# Fitting a minibinder to ribonuclease 3

The surface this binder covers is built from helices of ribonuclease 3, from a Gammaproteobacteria bacterium. It offers a stretch of greasy and aromatic side chains, bordered by an acidic pair and a few polar groups. A 63-residue minibinder lays two helices across it. Every structure and every effect on binding described here comes from computer prediction, with nothing measured.

Target sequence: MEQLQAQLGYVFTDVTGLKLALTHRSAAGLHNERLEFLGDAVLELVVTHRLYHQFPGVDEGRLSRFRAQLVRKESLASKARELGVGRHLILGPGERQSGGWERDSILADSLEAILGAIYLEAGVQTVTELITDWFEDQFNRLDARRVIKDSKTALQEFLQAEGMPLPTYALLQTTGLGHQQRFTVTCTCQLLATPAVAEGDSIKQAEQKAAETCLAQLHREKPNG

Starting binder: MSRAERIAALRREIAESSAELDREMAEVVANAGSPRAPELRRKARRQYRYIMALYERLEEELR

Folding the sequences together gives this model.
Amino acid sequence: MEQLQAQLGYVFTDVTGLKLALTHRSAAGLHNERLEFLGDAVLELVVTHRLYHQFPGVDEGRLSRFRAQLVRKESLASKARELGVGRHLILGPGERQSGGWERDSILADSLEAILGAIYLEAGVQTVTELITDWFEDQFNRLDARRVIKDSKTALQEFLQAEGMPLPTYALLQTTGLGHQQRFTVTCTCQLLATPAVAEGDSIKQAEQKAAETCLAQLHREKPNG
Amino acid sequence: MSRAERIAALRREIAESSAELDREMAEVVANAGSPRAPELRRKARRQYRYIMALYERLEEELR
Repeated sequence: MEQLQAQLGYVFTDVTGLKLALTHRSAAGLHNERLEFLGDAVLELVVTHRLYHQFPGVDEGRLSRFRAQLVRKESLASKARELGVGRHLILGPGERQSGGWERDSILADSLEAILGAIYLEAGVQTVTELITDWFEDQFNRLDARRVIKDSKTALQEFLQAEGMPLPTYALLQTTGLGHQQRFTVTCTCQLLATPAVAEGDSIKQAEQKAAETCLAQLHREKPNG
Repeated sequence: MSRAERIAALRREIAESSAELDREMAEVVANAGSPRAPELRRKARRQYRYIMALYERLEEELR
């Protein structure tokens, strides 16, 4: 327990709360599910507030996508592994034999339960500081300019509003070798005489860029406003 | 009001608002899965925002 508390950056006054947060339902009748629910709500408070102030010009849709990226099961499980939670999980024998200490859902739930336990013992300022520290790198990697609205979806919605068929994407060419490959994609729609062309590091990225180019050209030829 | 009095007032307001947040969070937990849950979570988020603003002002006074 001392090694885990050092990794968390928080030392419990009563380690019973930490032990409960680590207890999966397979191991005991008293287990971490209520703490997990509280921790989920606590995590939402802190992450939403941080994103709101970090990105004051970003719309609600993008903020919601950032929040989901940070608090989804896979992200929380990755953080729990980084903090060394797995080897301290209290699992029943069957769950342990099936590798439960490595399962994303169990790791994520226990991390949220740990937050719930810290909140009950130390209050909102302490959990704010811990979550900020734990996710500092993740918060810093978010870039509003690099979070491209799904341009393929936006183009589809534009064309549907105009009563037109969906756009068509085609791979025009692939250049480069290995991990330095570049992909050139065309985006064709009925409203433009010439396909939009874009290049990217993956076919998916190139398609998004081609859709963005297509949408920008449509706005220039038929301004809305 | 003196600086010491402003700090004391901020700490008192933080304590009161944190106690209210604790009650609001308990209500969120008690109403999990209810149609009221989204509204209760929004209320807690507003209270949290207020508490964080109070801590910011306290930090300014302690600077």

Each design makes substitutions in the incumbent, the best binder so far, and is judged against it.

## p.Arg49Asn

What does p.Arg49Asn, in the binder's second helix, do? Predicted affinity rises, and this design becomes the incumbent. The arginine only grazes target His49, whereas asparagine packs against it, although binder Leu21 loses touch with target Leu45. A short, neutral amide may settle beside the histidine ring more easily than a long, charged chain.

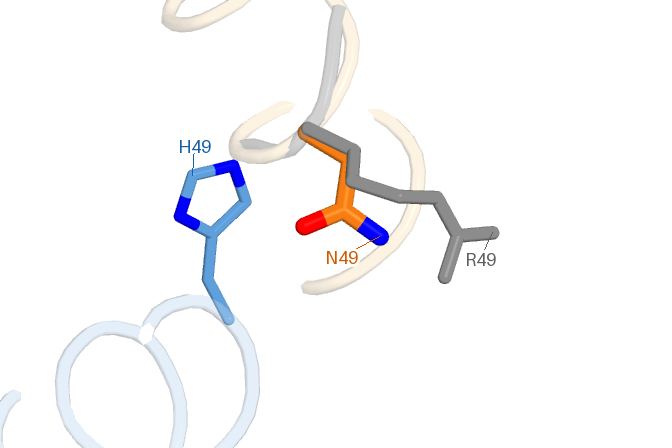
The p.Arg49Asn substitution beside target His49, with the old side chain gray, the new one orange and the target blue. These views use one predicted model apiece and draw its polar contacts as dashes; the text follows the consensus of the predictions, so the two can differ.

## p.Arg41Asn

Does the same exchange suit another second-helix position, as p.Arg41Asn? The modelled interaction gets much weaker, so the incumbent stays. Binder Arg41 forms salt bridges with target Asp40 and Glu44 and packs on target Ala41. Asparagine holds no steady contact, probably because it has neither the reach nor the charge to engage the acids.

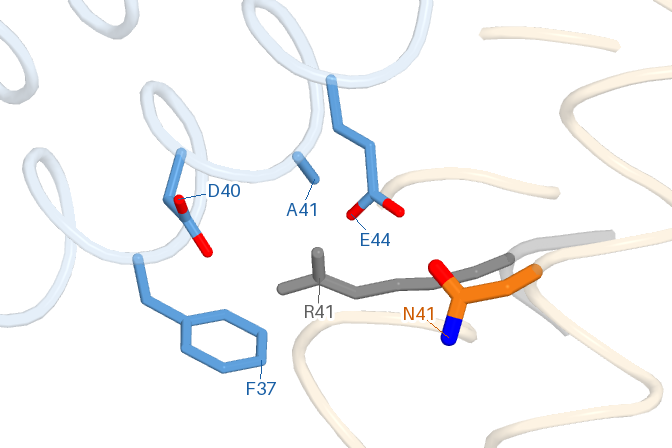
The p.Arg41Asn substitution with target Phe37, Asp40, Ala41 and Glu44.

## p.Val28Phe

How does the first helix take a larger side chain, with p.Val28Phe? Predicted affinity falls, and valine is kept. Valine packs on target Phe37, while phenylalanine touches both that ring and target Ala41. Elsewhere, binder Arg41 gains packing on target Glu44, and binder Arg45 loses it on target Thr48. These contacts do not clearly explain the decline.

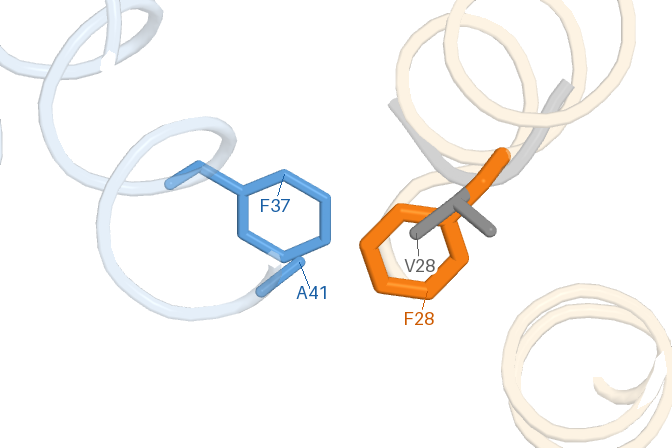
The p.Val28Phe substitution beside target Phe37 and Ala41.

## p.Asp22Leu

What if a first-helix acid turns greasy, through p.Asp22Leu? Predicted affinity falls sharply, and the design is dropped. Binder Asp22 hydrogen-bonds to target Tyr119, but with leucine the binder can no longer be placed reliably. Leucine's side chain cannot accept a bond from a tyrosine hydroxyl, which suggests that this polar link helps position the helix.

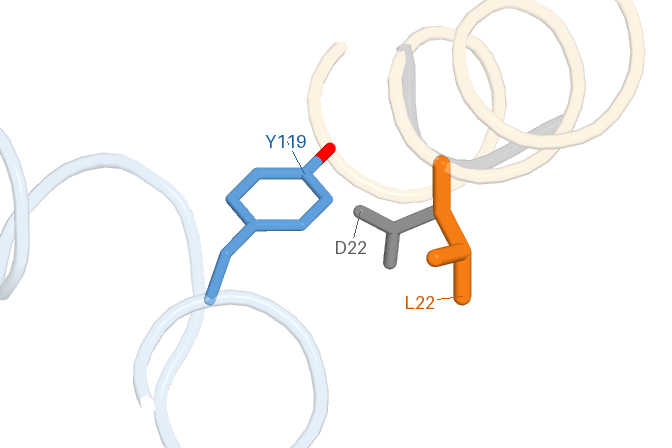
The p.Asp22Leu variant laid onto the earlier design's pose, with target Tyr119.

## p.Leu21Met and p.Asp22Gly

What comes of changing first-helix neighbours, with p.Leu21Met and p.Asp22Gly? The modelled interaction is far weaker, leaving the incumbent in place. Binder Leu21 rests on target Val124 and binder Asp22 bonds to target Tyr119; the variant has no dependable pose. Glycine removes the bonding group and tends to loosen helices, a plausible cause, though methionine's part cannot be separated.

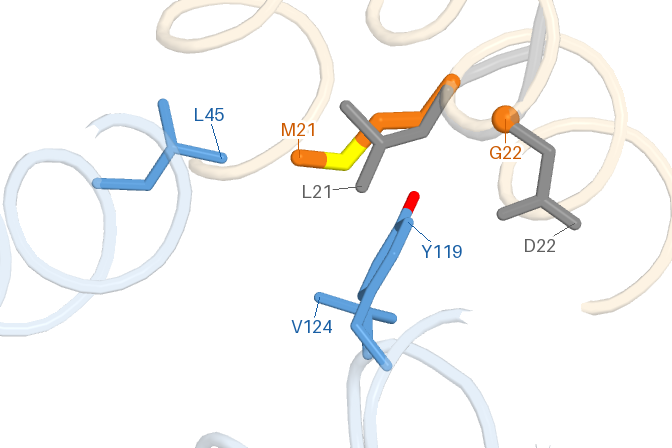
The p.Leu21Met and p.Asp22Gly variant laid onto the earlier design's pose, with target Leu45, Tyr119 and Val124.

## p.Asp22Ser and p.Met25Leu

And p.Asp22Ser with p.Met25Leu, one turn apart in that helix? Predicted affinity drops steeply, and the pair is discarded. The substitutions replace the acid bonded to target Tyr119 and a methionine spanning target Leu38, Ala41, Val42, Leu45 and Tyr119. No trustworthy arrangement emerges. Serine can hydrogen-bond but may be too short here, although this design alone cannot assign blame.

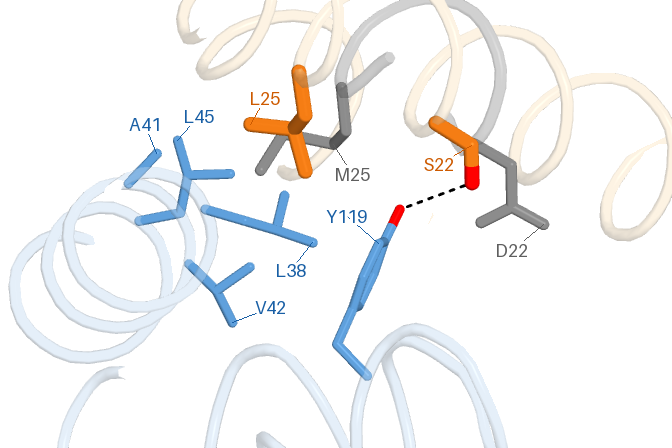
The p.Met25Leu and p.Asp22Ser substitutions with target Leu38, Ala41, Val42, Leu45 and Tyr119.

## p.Ala32Phe and p.Met52Phe

What do aromatic rings bring, with p.Ala32Phe in the loop and p.Met52Phe in the second helix? The modelled interaction weakens greatly, and the incumbent stands. Binder Ala32 lies against target Phe37 and binder Met52 against target His49. With the rings added, the binder's placement becomes uncertain. Either could crowd a spot that suits a smaller or more flexible side chain.

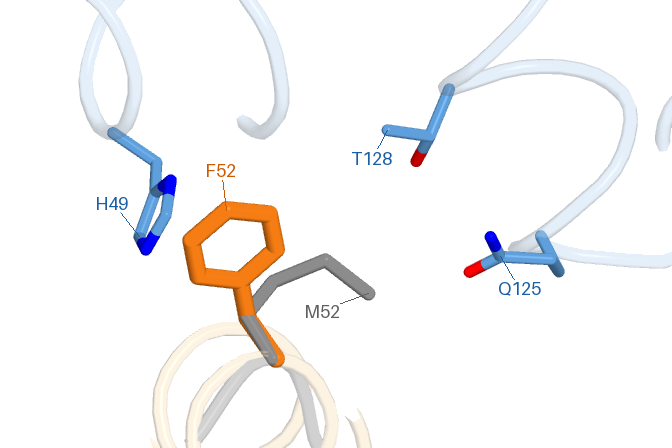
The p.Met52Phe substitution near target His49, Gln125 and Thr128, with the variant laid onto the earlier design's pose.

## p.Met25Leu and p.Ala37Glu

How does p.Met25Leu fare alongside p.Ala37Glu, at the start of the second helix? Predicted affinity rises, and both pass into the new incumbent. Leucine keeps methionine's contacts with target Leu38, Leu45 and Tyr119, giving up target Ala41 and Val42. Glutamate packs on target Phe37, where alanine had no lasting contact. Binder Arg45, meanwhile, loses its salt bridge to target Glu44.

Neither substitution can claim the gain alone. Leucine is evidently acceptable in this setting, however, which shifts suspicion for the earlier pair toward p.Asp22Ser.

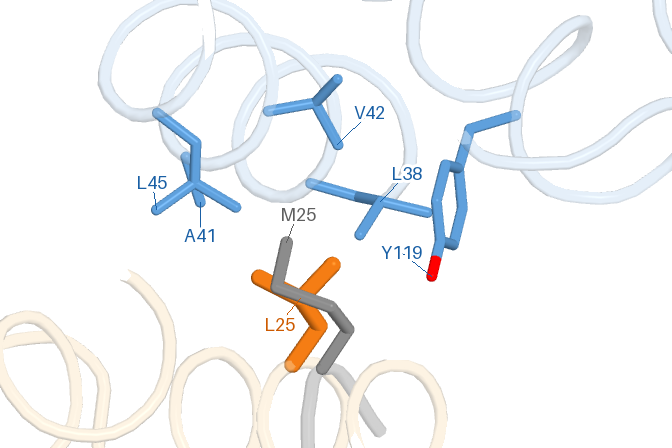
The p.Met25Leu substitution among target Leu38, Ala41, Val42, Leu45 and Tyr119.

## p.Arg45Gln

What follows from removing a second-helix charge with p.Arg45Gln? The modelled interaction gets stronger, making this the incumbent. The arginine, already without its salt bridge, packs on target Leu45 and Thr48 but sits near the like charge of target Arg67. Glutamine preserves the packing and adds a hydrogen bond to the backbone of target Leu45. The new bond and the relief of repulsion probably both help.

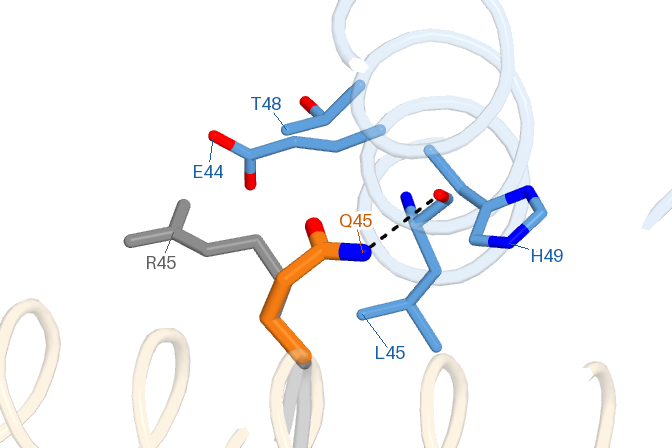
The p.Arg45Gln substitution with target Glu44, Leu45, Thr48 and His49.

## p.Ala44Pro and p.Met52Ile

How does the second helix respond to p.Ala44Pro with p.Met52Ile? Predicted affinity falls a long way, and neither is retained. Binder Ala44 just brushes target Leu45, and binder Met52 packs on target His49; the variant finds no convincing position. Proline interrupts a helix's backbone hydrogen bonds, making it the likelier cause, but branched isoleucine may also fit poorly.

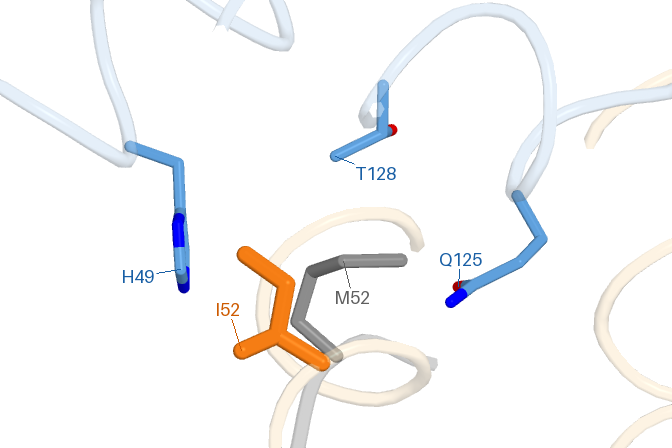
The p.Met52Ile substitution near target His49, Gln125 and Thr128, with the variant laid onto the earlier design's pose.

## p.Val29Ser

What about a small polar residue late in the first helix, with p.Val29Ser? Predicted affinity is essentially unchanged, so the incumbent keeps its valine. Valine touches target Phe37 and Leu38, while serine touches only Phe37. Binder Glu37 also loses its contact with that ring. Both lost contacts appear to contribute little.

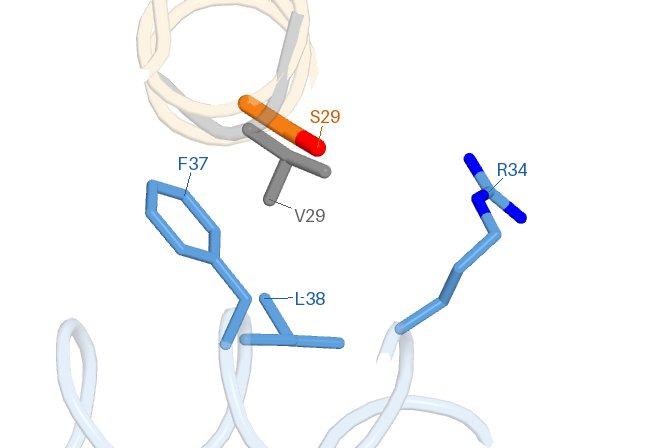
The p.Val29Ser substitution beside target Arg34, Phe37 and Leu38.

## p.Ile51Lys

What happens when p.Ile51Lys puts a charge in the second helix? The modelled interaction becomes much weaker, and isoleucine stays. It hardly reaches target Val124, yet the lysine variant cannot be docked with confidence. So slight a contact does not explain the loss. Perhaps isoleucine supports the packing between the binder's own helices, or a charge is costly beside this greasy surface.

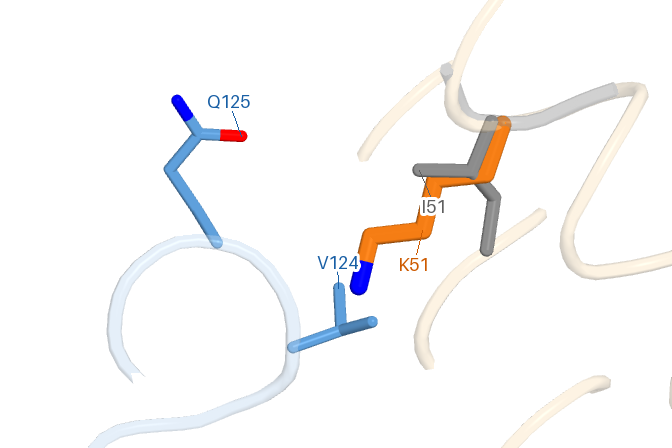
The p.Ile51Lys variant laid onto the earlier design's pose, with target Val124 and Gln125.

## p.Leu25Glu and p.Arg41Glu

What does an acid in each helix do, with p.Leu25Glu and p.Arg41Glu? Predicted affinity plunges, and the incumbent remains. Binder Leu25 covers target Leu38, Leu45 and Tyr119, while binder Arg41 pairs with target Asp40 and Glu44. The variant has no reliable bound arrangement. One glutamate would face a greasy patch and the other like charges, so either could be responsible.

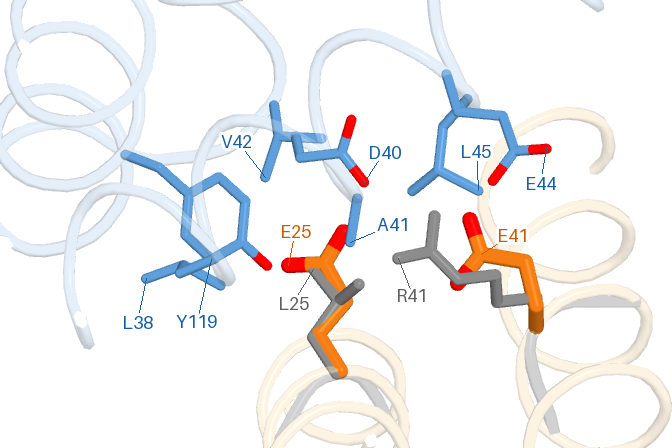
The p.Leu25Glu and p.Arg41Glu variant laid onto the earlier design's pose, with target Leu38, Asp40, Ala41, Val42, Glu44, Leu45 and Tyr119.

## p.Arg41Ala

Suppose p.Arg41Ala trims that second-helix side chain to a methyl group? The modelled interaction is greatly weakened, and arginine is kept. The salt bridges to target Asp40 and Glu44 vanish, as does the packing on target Ala41. Alanine merely skims target Leu45, and binder Val28 loses target Phe37. Since alanine favors helices and adds no bulk, the missing arginine contacts are the likely explanation.

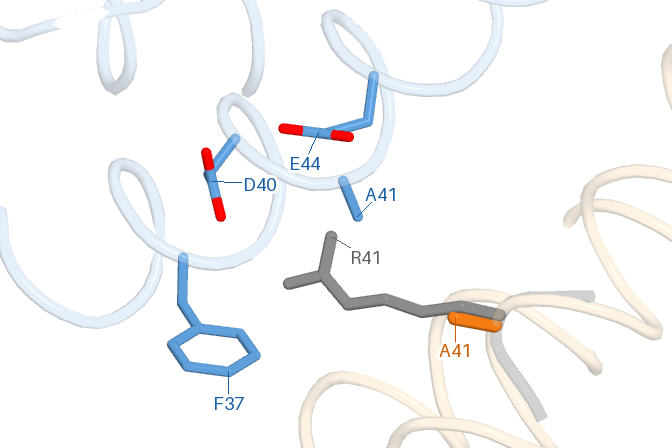
The p.Arg41Ala substitution with target Phe37, Asp40, Ala41 and Glu44.

## p.Leu21Phe and p.Arg41Glu

What results from p.Leu21Phe in the first helix with p.Arg41Glu in the second? Predicted affinity falls heavily, and the incumbent holds. Binder Leu21 by now packs on target Leu45 and Val124, and phenylalanine adds target Tyr119. Glutamate loses arginine's salt bridges and only grazes target Leu45. Binder Leu25 also loses target Leu45, and binder Val28 loses target Phe37. The charge reversal is the probable cause, given the other results at that position, though phenylalanine's own effect is unknown.

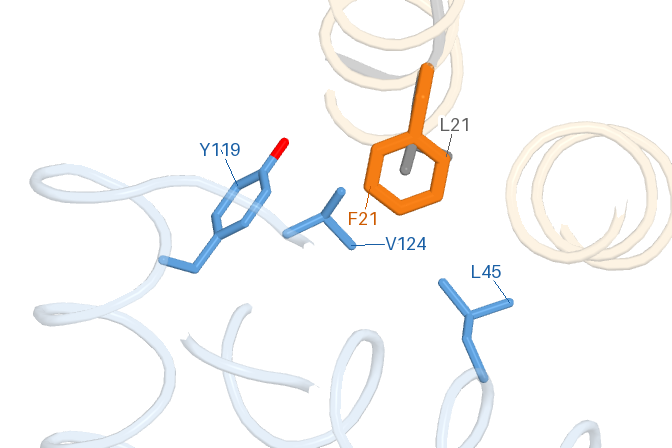
The p.Leu21Phe substitution near target Leu45, Tyr119 and Val124, with the old binder laid onto the new pose.

## The resulting binder

The best design overall carries p.Met25Leu, p.Ala37Glu, p.Arg45Gln and p.Arg49Asn. Its interface is confidently modelled, and its predicted affinity is far above that of the starting binder.

Final sequence: MSRAERIAALRREIAESSAELDRELAEVVANAGSPREPELRRKAQRQYNYIMALYERLEEELR

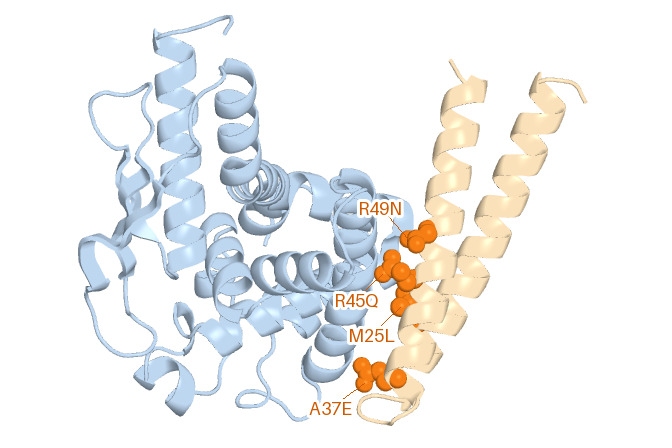
The whole final complex, with the target pale blue, the binder pale orange and the side chains that differ from the start as orange spheres.

## What this target wants

The predictions favor two polar anchors: arginine at binder position 41, reaching target Asp40 and Glu44, and aspartate at position 22, bonding to target Tyr119. Every design that replaces either is predicted to bind far more weakly.

Around them, the models favor moderately sized hydrophobic side chains. Binder Leu21 and Leu25 cover the patch formed by target Leu38, Leu45, Tyr119 and Val124, while binder Val28 and Ala32 meet target Phe37. Binder position 29 tolerates serine. Neutral amides outperform arginine at binder positions 45 and 49, facing target Leu45 and His49.

Binder Tyr48 packs on target Leu45, Val46, His49 and Val124 and bonds to target Thr128, and binder Tyr55 rests on target Gln125, though neither tyrosine is tested. Binder Met52 lies on target His49 and is only ever changed in pairs.

The predictions argue against phenylalanine at binder position 28 and lysine at 51. With less certainty, they also discourage an acid at 25, proline at 44, and rings at 32 and 52 together.